Designing a minibinder against a LysM domain-containing protein

The surface this binder covers combines nonpolar side chains on helices, several charged groups, and a C-terminal tail carrying two threonines and a tryptophan. It belongs to a LysM domain-containing protein from a termite gut metagenome, and the sequence here may be just one domain.

Target: MKKVAVLSNQTLYDLAVQHYGTVEATGELFALNPDIRNTPEREDFCFDLPIQPGEIVMNEESRLIKKNRVKELSDKEITTWQEL

Starting binder, 93 residues: GKRSVTLYYHSDKGRKLSKKQAKKIVKEAIKKLKKAGVDVSNLELDKDDGIRAGLLVLLNEDGKASFAMIKALVYDKDDDDPIRLTIFEEIDD

Predicted starting complex, target first:
Amino acid sequence: MKKVAVLSNQTLYDLAVQHYGTVEATGELFALNPDIRNTPEREDFCFDLPIQPGEIVMNEESRLIKKNRVKELSDKEITTWQEL
Amino acid sequence: GKRSVTLYYHSDKGRKLSKKQAKKIVKEAIKKLKKAGVDVSNLELDKDDGIRAGLLVLLNEDGKASFAMIKALVYDKDDDDPIRLTIFEEIDD
Repeated sequence: MKKVAVLSNQTLYDLAVQHYGTVEATGELFALNPDIRNTPEREDFCFDLPIQPGEIVMNEESRLIKKNRVKELSDKEITTWQEL
Repeated sequence: GKRSVTLYYHSDKGRKLSKKQAKKIVKEAIKKLKKAGVDVSNLELDKDDGIRAGLLVLLNEDGKASFAMIKALVYDKDDDDPIRLTIFEEIDD
């Protein structure tokens, strides 16, 4: 298990892509981080909205990790509402 | 061989995805990245009044596209409430 940073405007999907290289890892990330919130005020979690910046836990030994893709993404920010 | 594309998306409107199905899921994710021949880098679809989109493509070890992300803003004319859509496409041989 390791901690990874959550940047502004990142959904859980973005983090799955950023750190696992695949959207398929979204469920694993959610299971590893049961207390995450989009904002402190929101009681129900919405997968389509950014989560609160900070840190989350991932499984760096997960079979879902696409290592070459993660390497290609290491210097990129995968965010949802970046200006076009 | 044939290349398969698995498409995922999410939007800031969640389950109420309209603007005619977010302009048919950004024109079927740019026709499944031009039938997996891809190389539509630097794509900003301002083709008509409904879509502005940016594209990120990642290559595998062989120099072939393996992943794409499209960030799109979908709107109708004179509409002040656009839909923001993120599309991920995972491309497998």

None of these binders has been made or tested, so structures and outcomes alike are computed.

The binder presents four strands. At the start, its Y8, F67 and F88 cover a patch formed by target Y13, V17 and V23. Binder L56 and L58 lie against the target's stretch from R69 to K76, while binder M69, K71 and R84 meet the tail. Each round modifies the running best and is compared with it.

Round 1 tries G54K on strand 2, where the glycine only grazes target L84. Predicted binding rises sharply, and the swap is carried forward. The lysine rests against target W81. Elsewhere, binder H10 gains a hydrogen bond to target D14, binder R84 gains one to the target W81 backbone, and binder F88 reaches target I78. Lysine's long hydrocarbon stem probably gives the tryptophan ring a surface that glycine cannot offer.

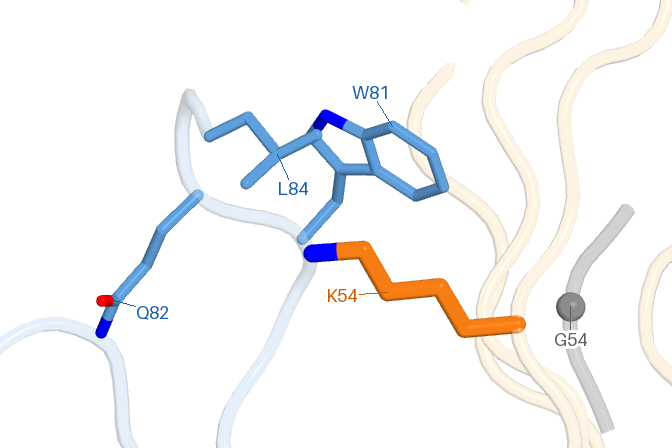
G54K beside target W81, Q82 and L84, with the old side chain gray, the new one orange and target residues blue. Each close-up shows one of several predicted models, with close polar atoms joined by dashes; the description keeps to bonds found in a majority of the models.

Round 2 pairs A53W with K71H. Binder A53, on strand 2, just brushes target W81, while binder K71, on strand 3, lies against that ring and hydrogen-bonds to target T79. Think of the pair as a large predicted downgrade. No reliable pose emerges, so there are no new contacts to read, and neither swap can be blamed alone.

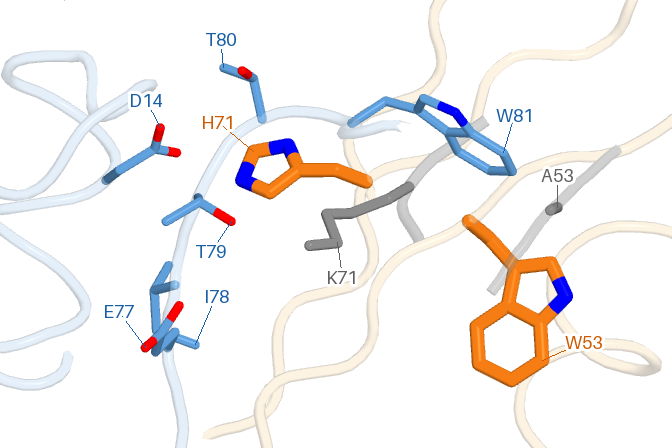
K71H and A53W overlaid on the earlier pose, near target D14 and E77 through W81.

Round 3 makes R52W on strand 2, replacing an arginine in marginal contact with target W81. The computed consequence for complex formation is a loss. The new tryptophan only skims target L84. Binder H10 picks up target T80, but target W81 loses both its packing with binder K54 and its backbone hydrogen bond with binder R84. The bulky ring seems to unsettle the tail while adding little.

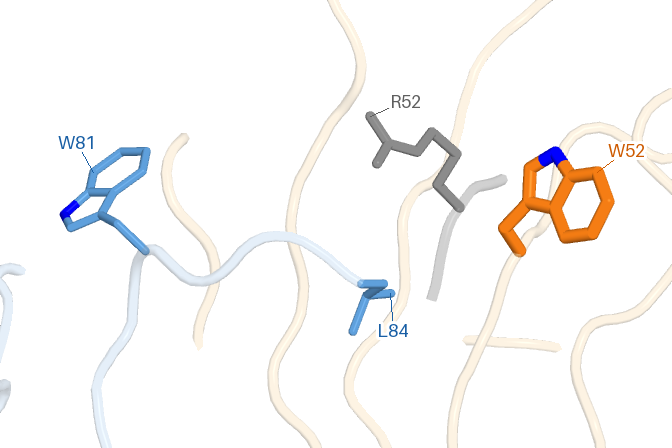
R52W with target W81 and L84.

Round 4 combines A53W with the loop swap E61D. The old residues hardly reach target W81 and N68, respectively. This variant is expected to bind far less avidly than the running best, and its placement is uncertain. Both variants containing A53W behave this way, which suggests the position has no room for tryptophan, though that swap is not isolated.

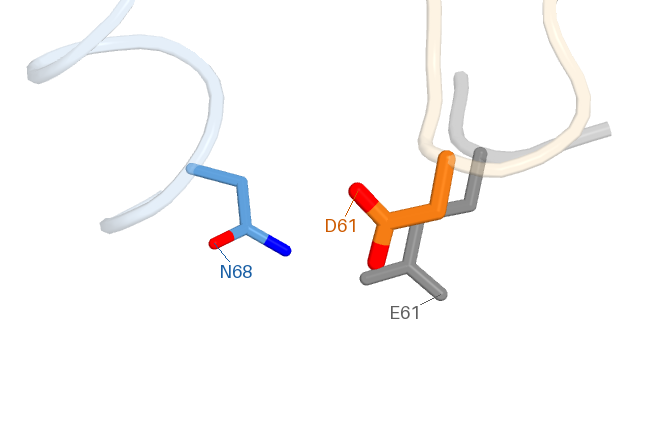
E61D overlaid on the earlier pose, near target N68.

Round 5 brings S66T and K71H to strand 3. The serine lightly touches target R69, and the lysine holds target T79 and W81. In the modelled complex, the variant binds less favorably than the running best. The threonine hydrogen-bonds to target R69 and E72, and the histidine keeps target W81 but not T79. Binder H10 loses its bonds to target T11 and D14, and binder K54 leaves target W81. Those losses apparently outweigh the gains, which include a salt bridge from binder D92 to target R69.

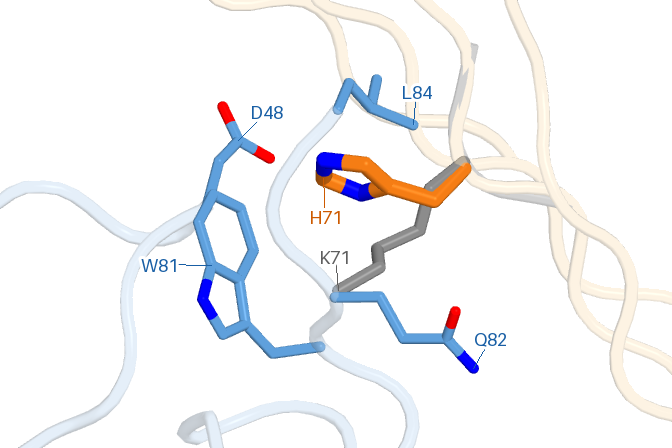
K71H with target D48, W81, Q82 and L84, the old binder overlaid on the new pose.

Round 6 tries S11L on strand 1 and A72F on strand 3, where the small originals graze target D48 and W81, respectively. Predicted binding drops steeply, and no dependable pose is found. Both swaps add nonpolar bulk, so crowding is plausible, but there are no contacts to confirm it.

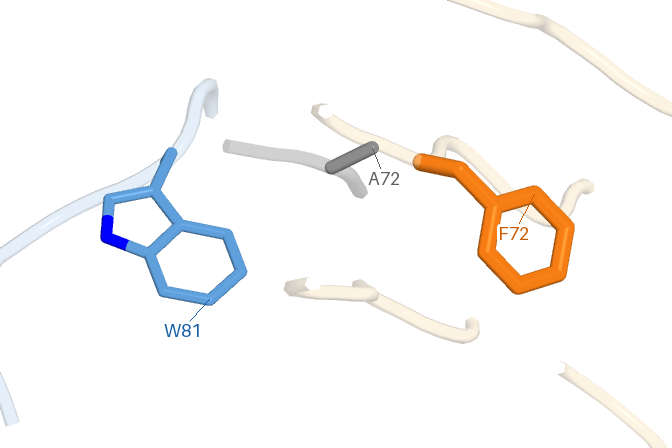
A72F overlaid on the earlier pose, near target W81.

Round 7 joins S66Q to E90D. Binder S66 brushes target R69. Binder E90, on strand 4, forms a salt bridge with that arginine and hydrogen-bonds to target T22 and the V23 backbone. Count this as a downgrade to predicted binding. The glutamine hydrogen-bonds to target R69, while the aspartate retains only the salt bridge. Being one carbon shorter, it may give up the other contacts without finding a replacement, although either swap could be responsible.

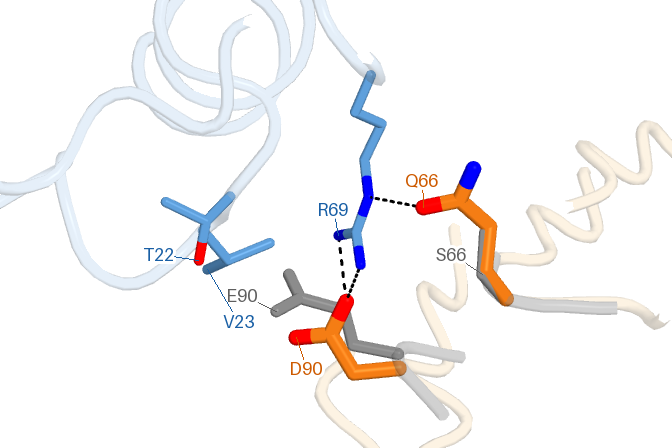
E90D and S66Q with target T22, V23 and R69.

Round 8 puts D12I in a binder loop, where the aspartate sits at the fringe of target D48 and L49. The modelled effect on complex formation is a loss. The isoleucine meets target T80 and binder R52 meets target L84, but binder H10 loses its bond to target T11, and binder R84 stops packing against target W81. The added nonpolar contact may not repay the disturbance nearby.

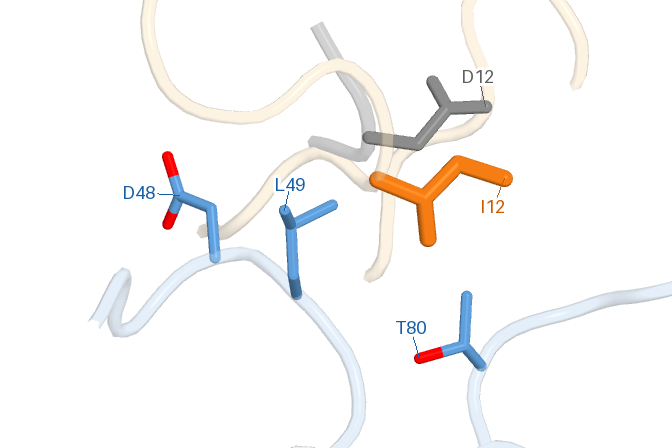
D12I with target D48, L49 and T80.

Round 9 makes L73E on binder strand 3, changing a leucine that leans on target W81. The variant is predicted to bind less avidly than the running best. Glutamate keeps that packing and even adds a hydrogen bond to the tryptophan, so the contacts alone do not explain the result. One possibility is that stripping water from a carboxylate costs more than the bond returns.

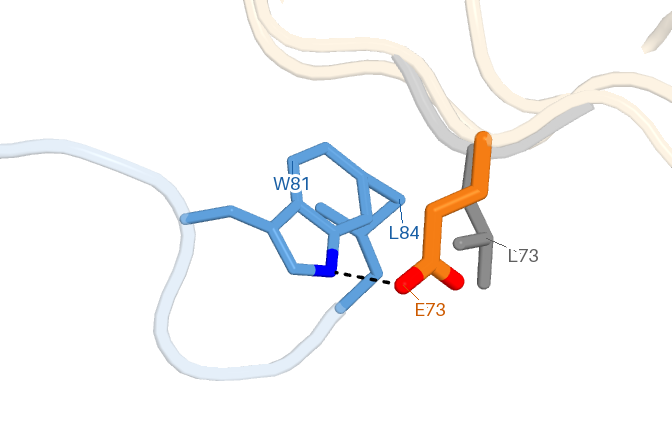
L73E with target W81 and L84, the old binder overlaid on the new pose.

Round 10 tries L56F on strand 2, where the leucine rests against target K76. The computed complex is less favorable than that of the running best. Phenylalanine finds no lasting target contact, and target W81 loses its packing with binder L73 and its backbone bond with binder R84. A rigid ring may fit poorly where the tail begins, with effects further along it.

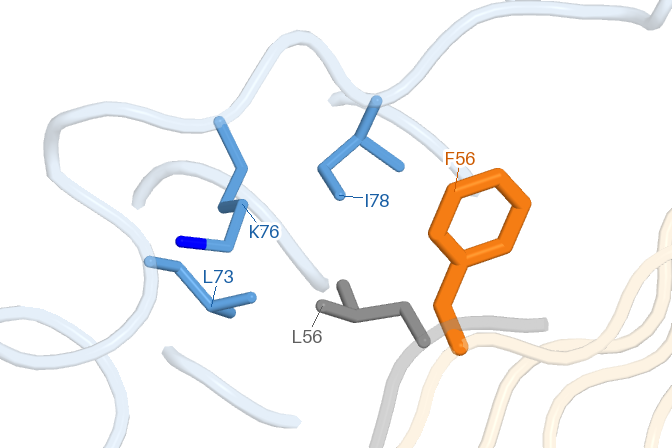
L56F with target L73, K76 and I78.

Round 11 replaces the same leucine, still against target K76, through L56Y. Predicted binding drops. Tyrosine also fails to settle on the target, and the same two contacts with target W81 disappear. Since the hydroxyl does not change the pattern, the ring's size or shape is the likely problem.

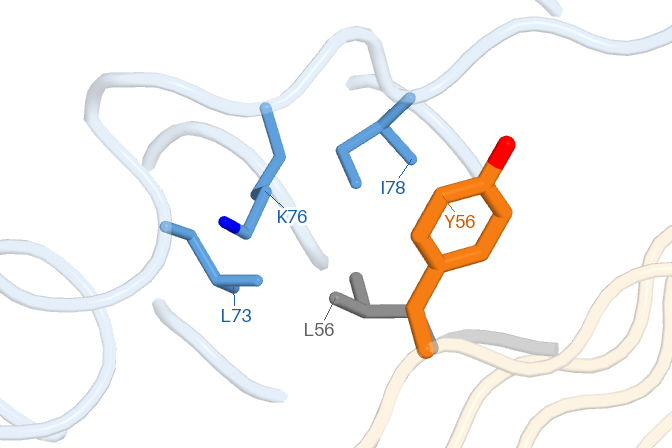
L56Y with target L73, K76 and I78.

Round 12 combines K71L and F88M. The lysine engages target T79 and W81, and the phenylalanine, on strand 4, covers target Y13, V17, V23 and I78. Think of this pair as a downgrade in the predictions. Leucine lies against target T80, Q82 and L84, while methionine keeps only target Y13 and V23. Despite some gains elsewhere, binder H10 loses its bonds to target T11 and D14. Thinner nonpolar coverage and lost hydrogen bonds could both contribute.

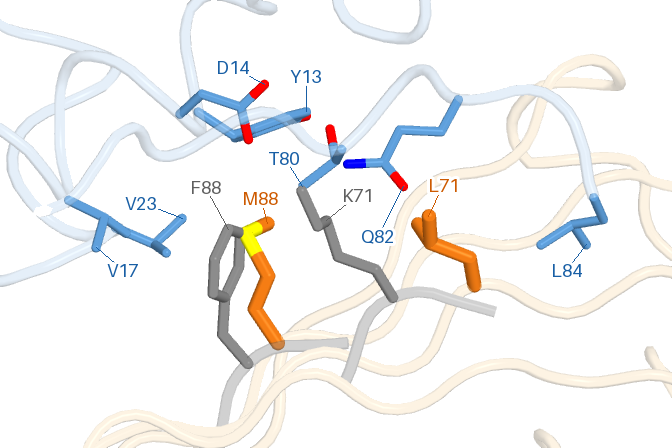
F88M and K71L with target Y13, V17, V23, T80, Q82 and L84.

Round 13 makes S11R at the serine that skims target D48. For complex formation, the predicted result is a large loss, with no trustworthy pose. Together with round 6, this suggests that binder position 11 tolerates bulk poorly, even when the new charge complements a nearby aspartate.

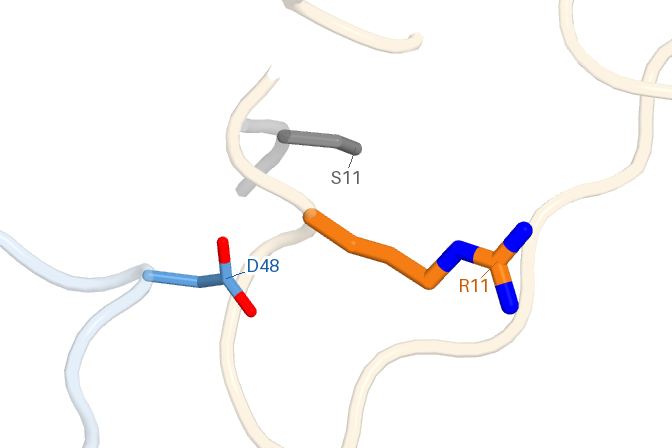
S11R overlaid on the earlier pose, near target D48.

Round 14 tries K71D alone, removing the lysine that bonds to target T79 and lies on W81. The variant is expected to bind less avidly than the running best. Aspartate touches target W81 and hydrogen-bonds to its backbone, and binder L73 gains target L84, but the bonds to target T79 are gone. A short, negative side chain may be a poor match near target D14 and E77.

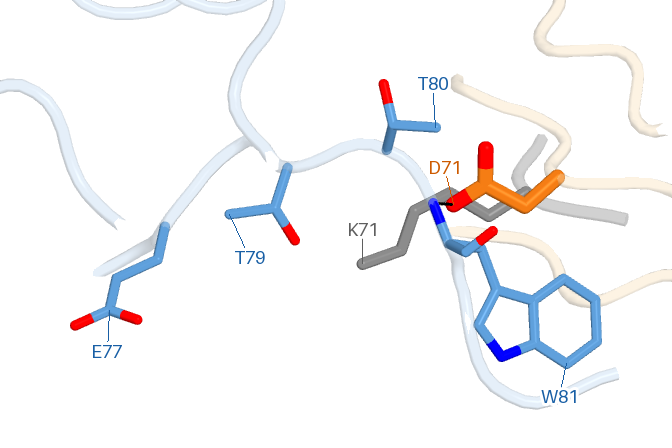
K71D with target E77, T79, T80 and W81.

Round 15 pairs K71H with E90F. The lysine contacts target T79 and W81, and the glutamate contacts target T22, V23 and R69. Predicted binding rises greatly, and both swaps join G54K in the running best.

The pose shifts. Histidine now hydrogen-bonds to target D14, sits against D14 and T80, and bonds through its own backbone to target W81. Phenylalanine lies against target E24. Binder H10 leaves target T11 and, along with the binder D12 backbone, hydrogen-bonds to target D48. The binder R52 backbone also bonds to target W81, while binder Y8 leaves target V23. Perhaps releasing the glutamate's polar anchors permits a pose in which histidine bridges helix and tail. K71H appears in two earlier losing pairs, so context seems to matter, and neither swap earns the credit alone.

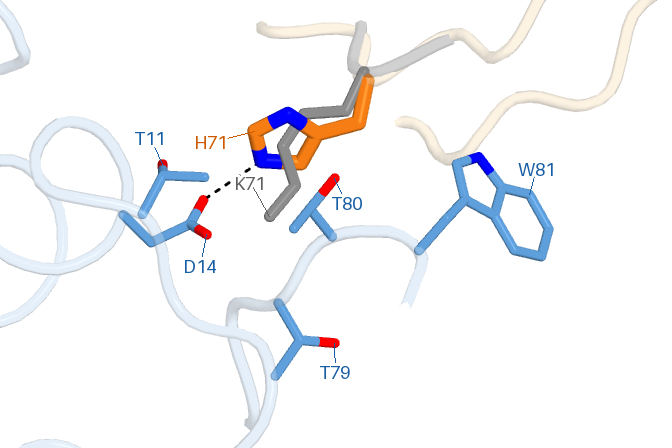
K71H with target T11, D14, T79, T80 and W81, the old binder overlaid on the new pose.

Round 16 applies L59E and H71K. Binder L59, on strand 2, grazes target R69, while the histidine links target D14, T80 and W81. Regard the pair as a major predicted downgrade. The glutamate scarcely reaches target E72, and the lysine bonds to target T79 and lies on T80 and W81. The pose moves, with binder H10 and D12 releasing target D48 and binder Y8 returning to target V23. This looks like a slide toward the older arrangement, though L59E may share the blame.

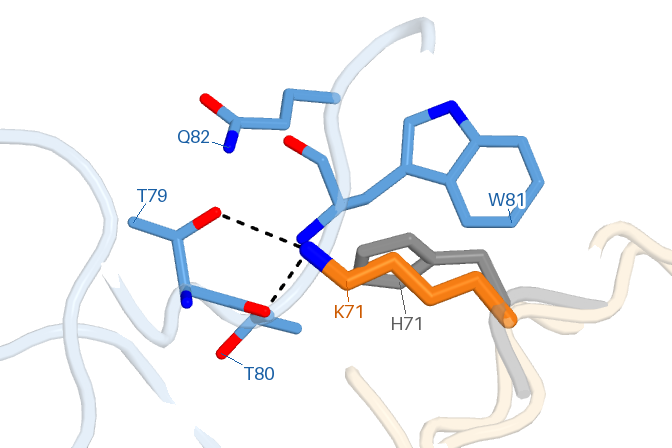
H71K with target T79 through Q82, the old binder overlaid on the new pose.

Round 17 makes R84E on binder strand 4. The arginine lies against target D48 and L49 and hydrogen-bonds to the backbone of target W81 and Q82. The computed consequence is a heavy loss of binding, and no reliable pose remains. Glutamate cannot donate hydrogen bonds as arginine does, and it probably repels target D48.

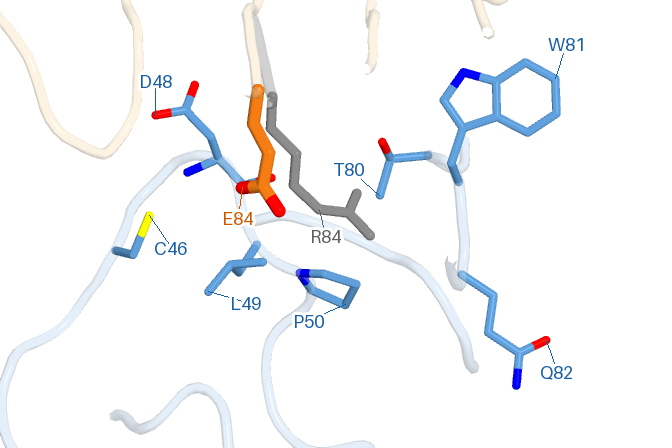
R84E overlaid on the earlier pose, near target D48, L49, W81 and Q82.

Round 18 combines L59G and F67L. The leucine brushes target R69, and the phenylalanine, on strand 3, covers target V23. The variant is predicted to bind much less avidly than the running best. Glycine hardly meets target E72, and the new leucine sits against target L73. As in round 16, the pose shifts and binder H10 and D12 lose target D48. The missing ring could matter, but both rounds also remove binder L59, which may support the strand.

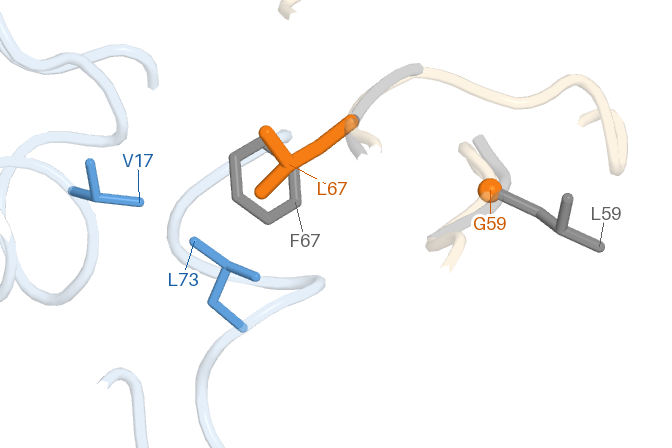
F67L and L59G with target V17 and L73, the old binder overlaid on the new pose.

The best design overall comes from round 15 and carries G54K, K71H and E90F. It is predicted to bind far better than the start, with a confidently modelled interface.

Final binder: GKRSVTLYYHSDKGRKLSKKQAKKIVKEAIKKLKKAGVDVSNLELDKDDGIRAKLLVLLNEDGKASFAMIHALVYDKDDDDPIRLTIFEFIDD

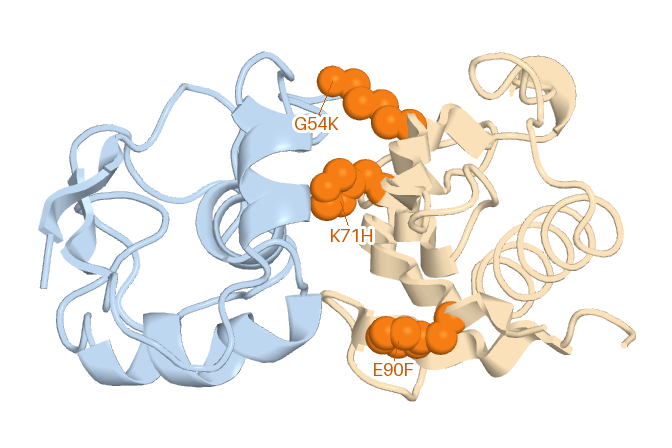
The whole final complex, with the target pale blue, the binder pale orange and side chains that differ from the start as orange spheres.

The predictions favor a binder that holds the target's tail, its D48 loop and its nonpolar helical patch together. Around target T79 to W81, they favor lysine at binder position 54, arginine at 52 and leucine at 73. Histidine at binder 71 ties that tail to target D14, but is favored here only alongside phenylalanine at 90. Target D48 takes hydrogen bonds from binder H10, T86 and the D12 backbone, while binder R84 supplies a long, positive side chain spanning loop and tail. Binder F67, M69 and F88 give nonpolar cover to target Y13, V17 and V23, and binder L56 and L58 do the same for target I78 and L73.

On the binder, the predictions argue against aromatic rings at 52 and 56, acids at 71, 73 and 84, and extra bulk at 11. Tryptophan at 53 and replacing L59 also look risky, though that evidence comes only from paired swaps. A new local contact is generally not favored when it loosens the surrounding hold on target W81 or D48.